# Mutating a nanobody against a bacterial NIPSNAP domain-containing protein

The starting design was a nanobody that lay across a largely helical surface of its target, a bacterial NIPSNAP domain-containing protein, with its CDR3 loop reaching the adjoining strands.

Target sequence: MIYELREYRIKPGCLQEFVRFMDEELLPFQASKGVTVVGSFTVPQDPSRYVWIRAFANERERERICQAVYGSSEWEERFGPKCDELMEAQGLQVSLLEPTPGSRLQ

Starting nanobody: EVQLVESGGGVVQPGGSLRLSCVASRIDVSTSVMAWYRQTPGNQRDWLATITGDGSARYADSVKGRFTVSRDNAKNTVYLQMNSLRPEDTALYYCRDPYLMYWGQGTLVTVSS

Numbering runs sequentially along each chain, and residues belong to the nanobody unless assigned to the target. In CDR1, Thr31 rested on target Glu63, and Val33 on target Gln67, Tyr70 and Gly71. Framework Trp47 joined CDR2 residues Thr50 and Arg58 around target Glu76. In CDR3, Arg96 formed a salt bridge with target Asp84, while Tyr99 hydrogen-bonded to target Glu4 and Arg62 and, through its backbone, to target Arg6.

All structures and binding effects described here came from computation rather than measurement. Each design was made from, and compared with, the best one so far, called the baseline.

## 1. Positions 32, 33, 99 and 100

Ser32 to Arg, Val33 to Tyr, Tyr99 to Phe and Leu100 to Pro together lowered predicted affinity sharply. Phenylalanine lacks the hydrogen-bonding hydroxyl of Tyr99, and tyrosine is far bulkier than Val33. No reliable pose emerged, so the cause remained uncertain.

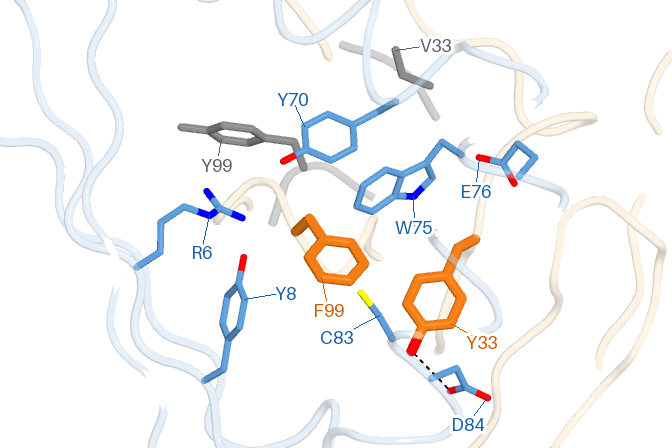
Tyr99 to Phe and Val33 to Tyr, with old side chains gray, new ones orange, and target residues including Arg6, Tyr70 and Trp75 blue. In every panel, a dashed line is a polar contact in that particular model; a bond that most other predictions lack is treated as absent in the text.

## 2. Positions 31, 99 and 101

A design carrying Thr31 to Ile, Tyr99 to Pro and Met101 to Arg was predicted to bind worse. Its placement was uncertain, but proline removed the ring that had lain against target Cys66 and Tyr70 and may have distorted CDR3.

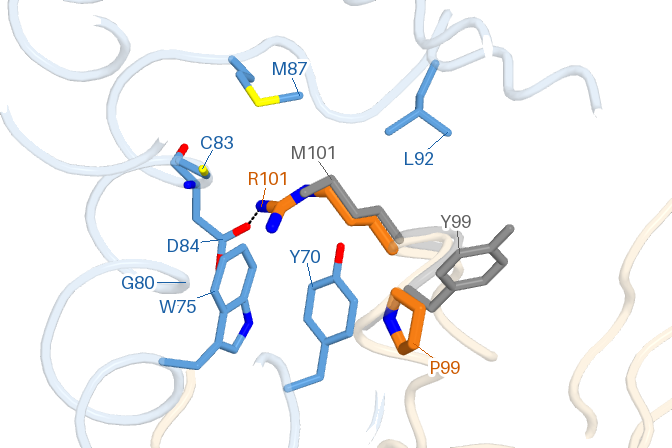
Tyr99 to Pro and Met101 to Arg, with target Tyr70, Asp84 and Met87.

## 3. Positions 50, 96 and 101

Combining Thr50 to Asn, Arg96 to Asn and Met101 to Leu was computed to be strongly unfavorable. Thr50 had hydrogen-bonded to target Glu76, and Arg96 had paired with target Asp84. Disturbing these polar contacts may have contributed, although the new geometry was unresolved.

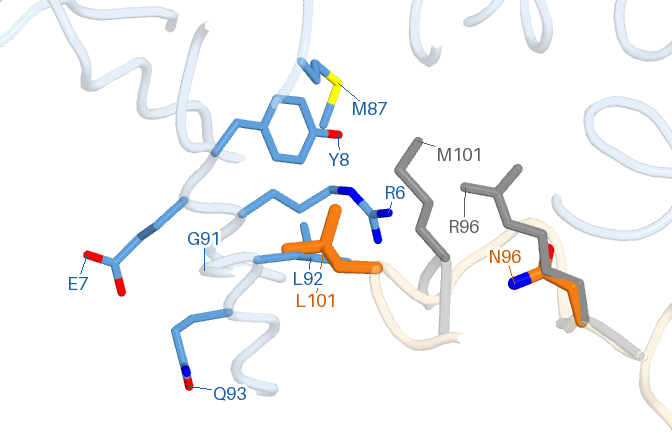
Met101 to Leu and Arg96 to Asn, laid onto the baseline pose, with target Arg6, Met87 and Leu92.

## 4. Positions 32, 53, 96 and 98

With Ser32 to Arg, Gly53 to Ser, Arg96 to His and Pro98 to Tyr, predicted affinity fell steeply. The nanobody could not be placed with confidence. Histidine, shorter than arginine and mostly neutral, was plausibly a poor partner for target Asp84, but its effect was not isolated.

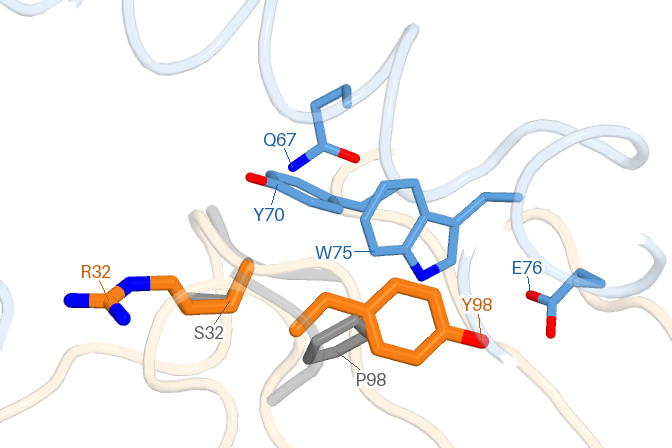
Pro98 to Tyr and Ser32 to Arg, laid onto the baseline pose, with target Gln67, Tyr70, Trp75 and Glu76.

## 5. Positions 33, 50, 98 and 101

Val33 to Trp, Thr50 to Arg, Pro98 to Trp and Met101 to Asn gave a design predicted to bind far worse. Val33 and Pro98 had both touched target Tyr70, so tryptophans at both sites may have crowded it. No dependable pose was available to confirm this.

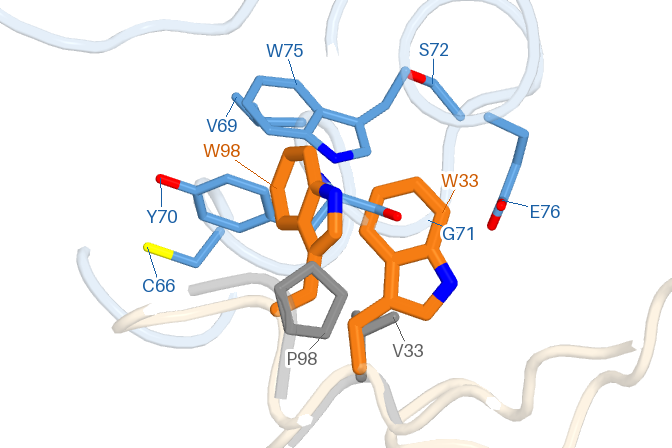
Val33 to Trp and Pro98 to Trp, laid onto the baseline pose, with target Tyr70, Gly71 and Trp75.

## 6. Position 31

Thr31 to Asn alone lowered predicted affinity. The backbone hydrogen bond to target Gln67 survived, but packing against target Glu63 disappeared. Threonine's compact, branched side chain probably fitted this surface better than a polar amide.

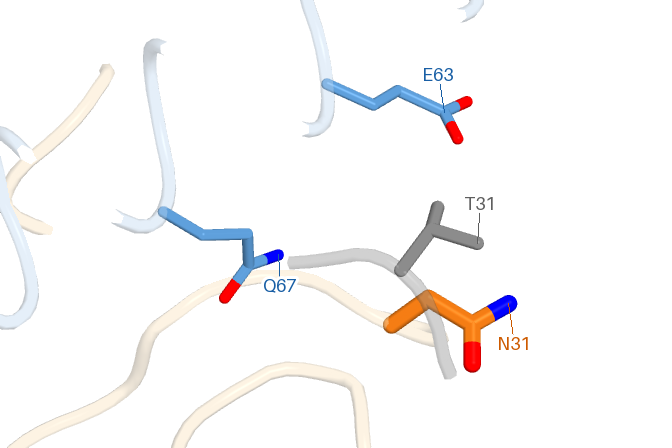
Thr31 to Asn, with target Glu63 and Gln67.

## 7. Positions 33, 58, 96 and 101

Val33 to Tyr, Arg58 to Lys, Arg96 to Val and Met101 to Leu were jointly computed to be very unfavorable. Lysine kept the charge that had engaged target Glu76 and Glu77, whereas valine could not form a salt bridge with target Asp84. The resulting contacts could not be established.

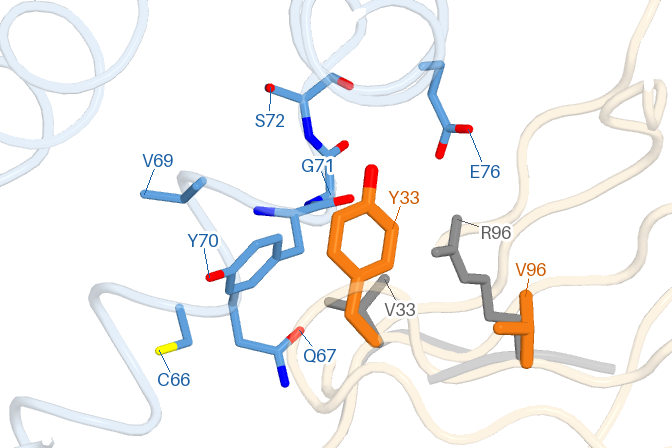
Val33 to Tyr and Arg96 to Val, laid onto the baseline pose, with target Gln67, Tyr70 and Glu76.

## 8. Position 33

The single mutation Val33 to Leu caused a large fall in predicted affinity. Valine had nestled against target Gln67, Tyr70 and Gly71, whereas the leucine design had no convincing pose. Since both side chains are hydrophobic, the site appeared sensitive to size and shape.

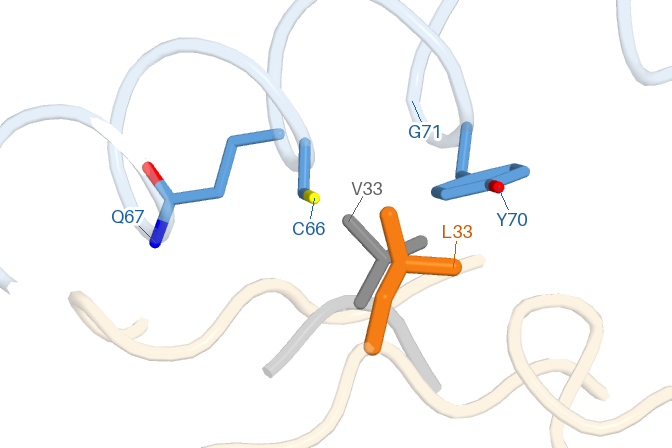
Val33 to Leu, with target Cys66, Gln67, Tyr70 and Gly71.

## 9. Positions 33, 96, 99 and 100

After Val33 to Ser, Arg96 to Phe, Tyr99 to Gly and Leu100 to Tyr, the nanobody was predicted to bind much worse. Its pose was unresolved. Losing valine's nonpolar surface, arginine's charge and the whole Tyr99 side chain probably stripped away much of the interface.

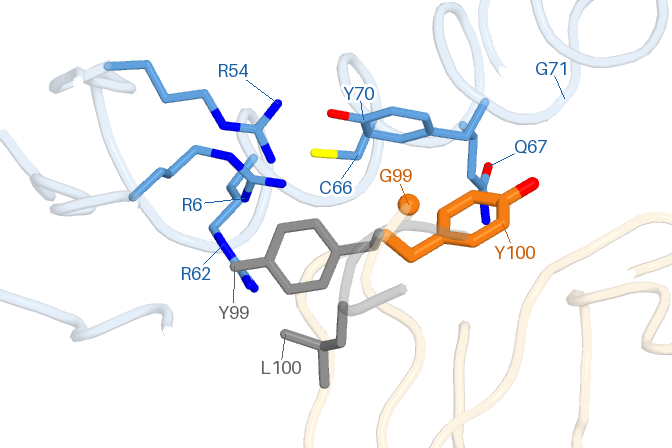
Tyr99 to Gly and Leu100 to Tyr, with target Arg6, Arg62 and Tyr70.

## 10. Positions 33, 98 and 101

Val33 to Ile, Pro98 to Val and Met101 to Leu greatly reduced predicted affinity. The original residues had packed against target side chains including Tyr70 and Met87. All the replacements were nonpolar too, suggesting a problem of shape, though no trustworthy pose showed where.

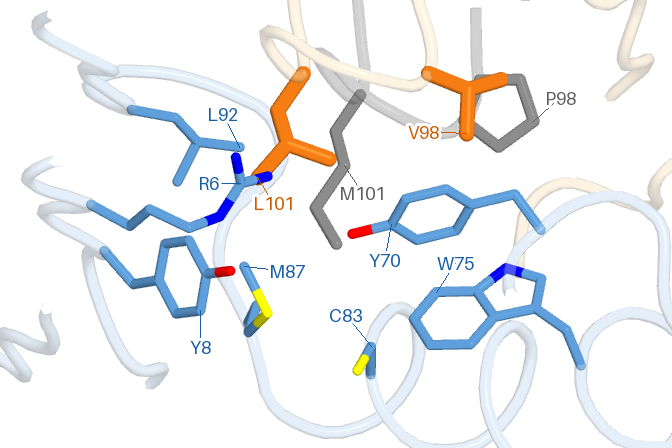
Met101 to Leu and Pro98 to Val, with target Tyr70, Trp75, Met87 and Leu92.

## 11. Positions 33, 96 and 99

The combination of Val33 to Trp, Arg96 to Trp and Tyr99 to Phe was computed to be highly unfavorable. It added bulk while removing the charge facing target Asp84 and the hydroxyl near target Glu4 and Arg62. Any of these could have mattered, as the binding mode was unclear.

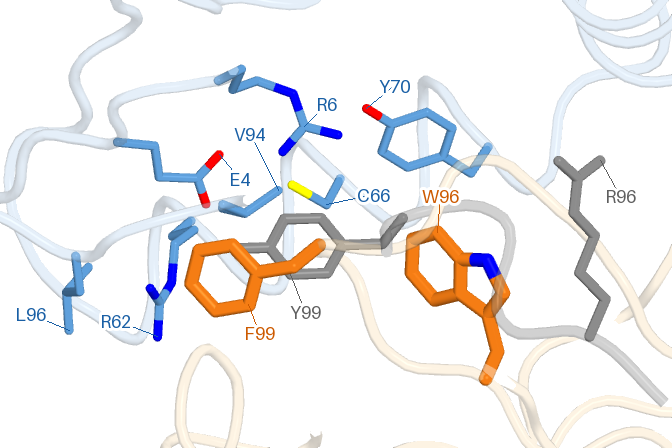
Tyr99 to Phe and Arg96 to Trp, with target Glu4, Arg6, Arg62 and Tyr70.

## 12. Positions 99, 100 and 101

With Tyr99 to Trp, Leu100 to Val and Met101 to Val, the design was predicted to bind far worse. No pose was reliable. Tryptophan may not have reproduced tyrosine's hydrogen bonds, and the valines may have fallen short of target Val94, Met87 and Leu92.

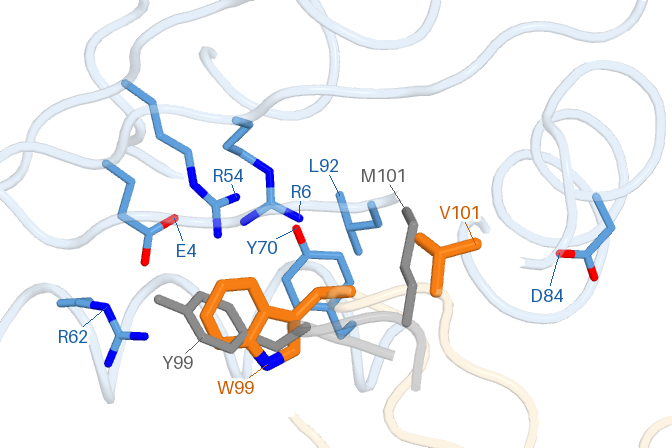
Tyr99 to Trp and Met101 to Val, with target Glu4, Arg62, Tyr70 and Leu92.

## 13. Position 98

Pro98 to Tyr alone raised predicted affinity and was carried into a new baseline. Proline had touched only target Tyr70. Tyrosine kept that contact, extended onto target Trp75 and Glu76, and hydrogen-bonded to the latter. Elsewhere, the Ser32 backbone gained a hydrogen bond to target Gln67, and Met101 lost contact with target Trp75.

The ring probably helped by covering an aromatic patch that proline could not span. The same mutation had appeared in design 4, where its companions evidently masked the benefit.

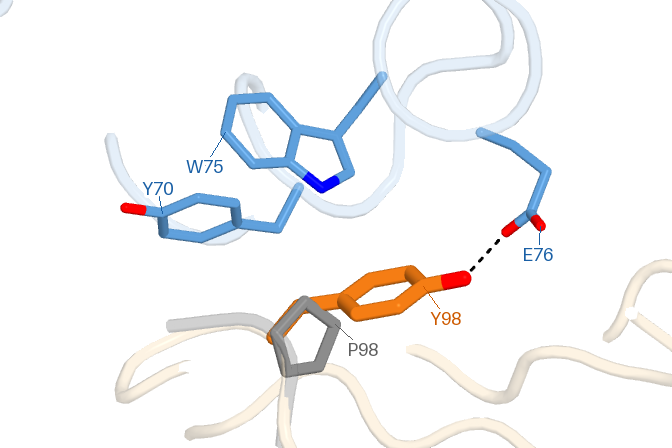
Pro98 to Tyr, with target Tyr70, Trp75 and Glu76.

## 14. Positions 30, 31 and 101

Ser30 to Lys, Thr31 to Val and Met101 to Arg were together computed to be favorable, and all entered the baseline. Met101 had lain against target Met87 and Leu92. Arginine retained the latter contact, formed a salt bridge with target Asp84 and hydrogen-bonded to the backbone of target Gly80. Lys30 added a backbone hydrogen bond to target Gln67 and Val31 preserved threonine's contacts, while Thr50 lost its bond to target Glu76.

The new charge pairing was a plausible contributor but was not isolated, and Arg101 had not rescued design 2.

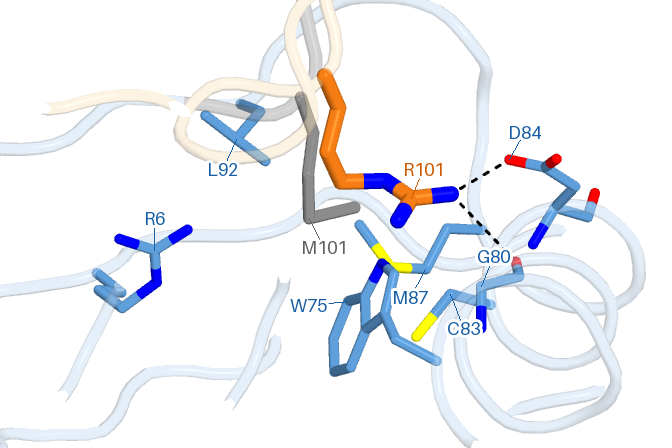
Met101 to Arg, with target Gly80, Asp84, Met87 and Leu92.

## 15. Positions 31, 32, 53 and 96

On introducing Val31 to Leu, Ser32 to Pro, Gly53 to Asp and Arg96 to Leu, predicted affinity fell, and the baseline stood. Leu31 lost contact with target Glu63 and Gln67, the salt bridge from position 96 vanished, and Val33 no longer rested on target Gln67 or Gly71. These losses apparently outweighed gains that included Pro32 packing against target Cys66 and Tyr70, and Asp53 hydrogen-bonding to target Gln67.

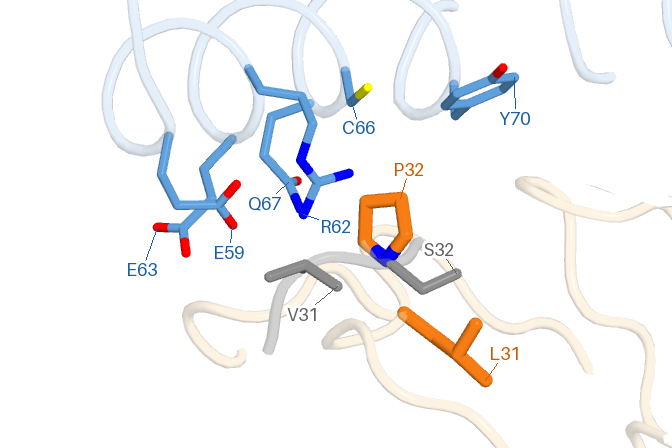
Ser32 to Pro and Val31 to Leu, with target Glu63, Cys66, Gln67 and Tyr70.

## 16. Positions 29, 30, 52 and 53

A design with Val29 to Ser, Lys30 to Gly, Thr52 to Leu and Gly53 to Ser was predicted to bind better and became the baseline. Leu52 settled against target Gly71, which threonine had only grazed. Ser53 added a side-chain hydrogen bond to target Gln67, which Ser29 only brushed. Gly30 kept the backbone bond to that residue, suggesting that the lysine side chain was dispensable.

The unchanged Asp28 gained a salt bridge with target Arg62 but also approached the like charges of target Glu59 and Glu63. No single mutation could be credited.

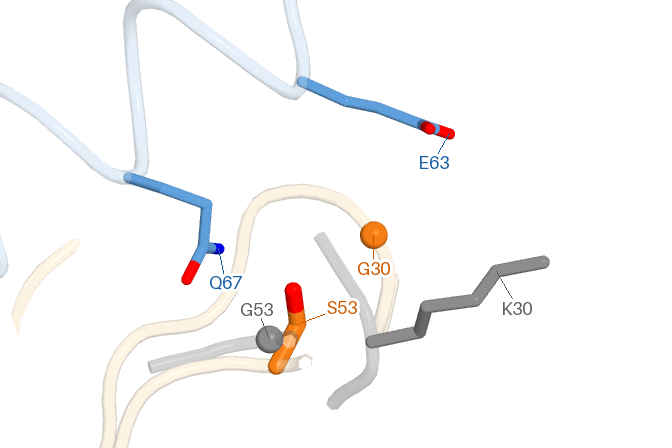
Lys30 to Gly and Gly53 to Ser, with target Glu63 and Gln67.

## 17. Positions 52, 98 and 99

Leu52 to Phe, Tyr98 to Phe and Tyr99 to Ser sent predicted affinity sharply down and were not kept. The nanobody adopted a different pose, with Phe52 against target Glu59, Arg60 and Glu63, and Phe98 against target Glu63, Cys66 and Gln67. Ser99 still bonded to target Arg6 and Arg62 but lost target Glu4, Cys66 and Tyr70. Removing the Tyr99 ring may have released an anchor, although the other mutations could also have driven the shift.

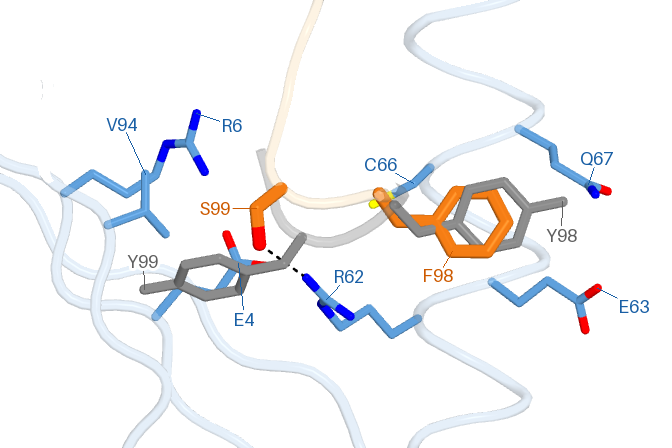
Tyr99 to Ser and Tyr98 to Phe, with the baseline nanobody laid onto the new pose beside target Glu4, Arg6, Arg62 and Gln67.

## The final design and what the target favors

Design 16 was the best overall, with a confidently modelled interface and a predicted affinity far above that of the start. It carried Val29 to Ser, Ser30 to Gly, Thr31 to Val, Thr52 to Leu, Gly53 to Ser, Pro98 to Tyr and Met101 to Arg.

Final nanobody: EVQLVESGGGVVQPGGSLRLSCVASRIDSGVSVMAWYRQTPGNQRDWLATILSDGSARYADSVKGRFTVSRDNAKNTVYLQMNSLRPEDTALYYCRDYYLRYWGQGTLVTVSS

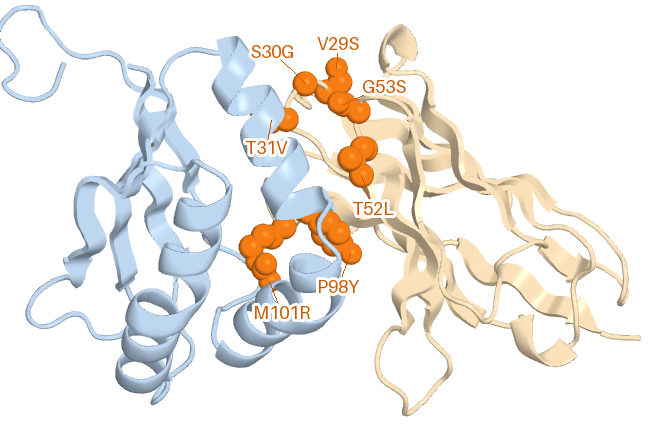
The final complex, with the target pale blue, the nanobody pale orange, and side chains that differ from the start as orange spheres.

The predictions favored a CDR3 with Tyr98 spread over target Tyr70, Trp75 and Glu76, and Tyr99 supplying both ring packing and hydrogen bonds to target Glu4 and Arg62. Positive side chains suited the acidic sites, with Arg58 facing target Glu76, and Arg96 and Arg101 facing target Asp84. Around target Gln67, compact residues were preferred: valine at 31 and 33, serine at 53, and a CDR1 backbone close enough to hydrogen-bond, with Leu52 covering nearby target Gly71.

The predictions argued most directly against lengthening Val33 or placing asparagine at 31. Every design that replaced Arg96 or Tyr99 was also predicted to bind worse, which favored keeping both, although neither was mutated alone.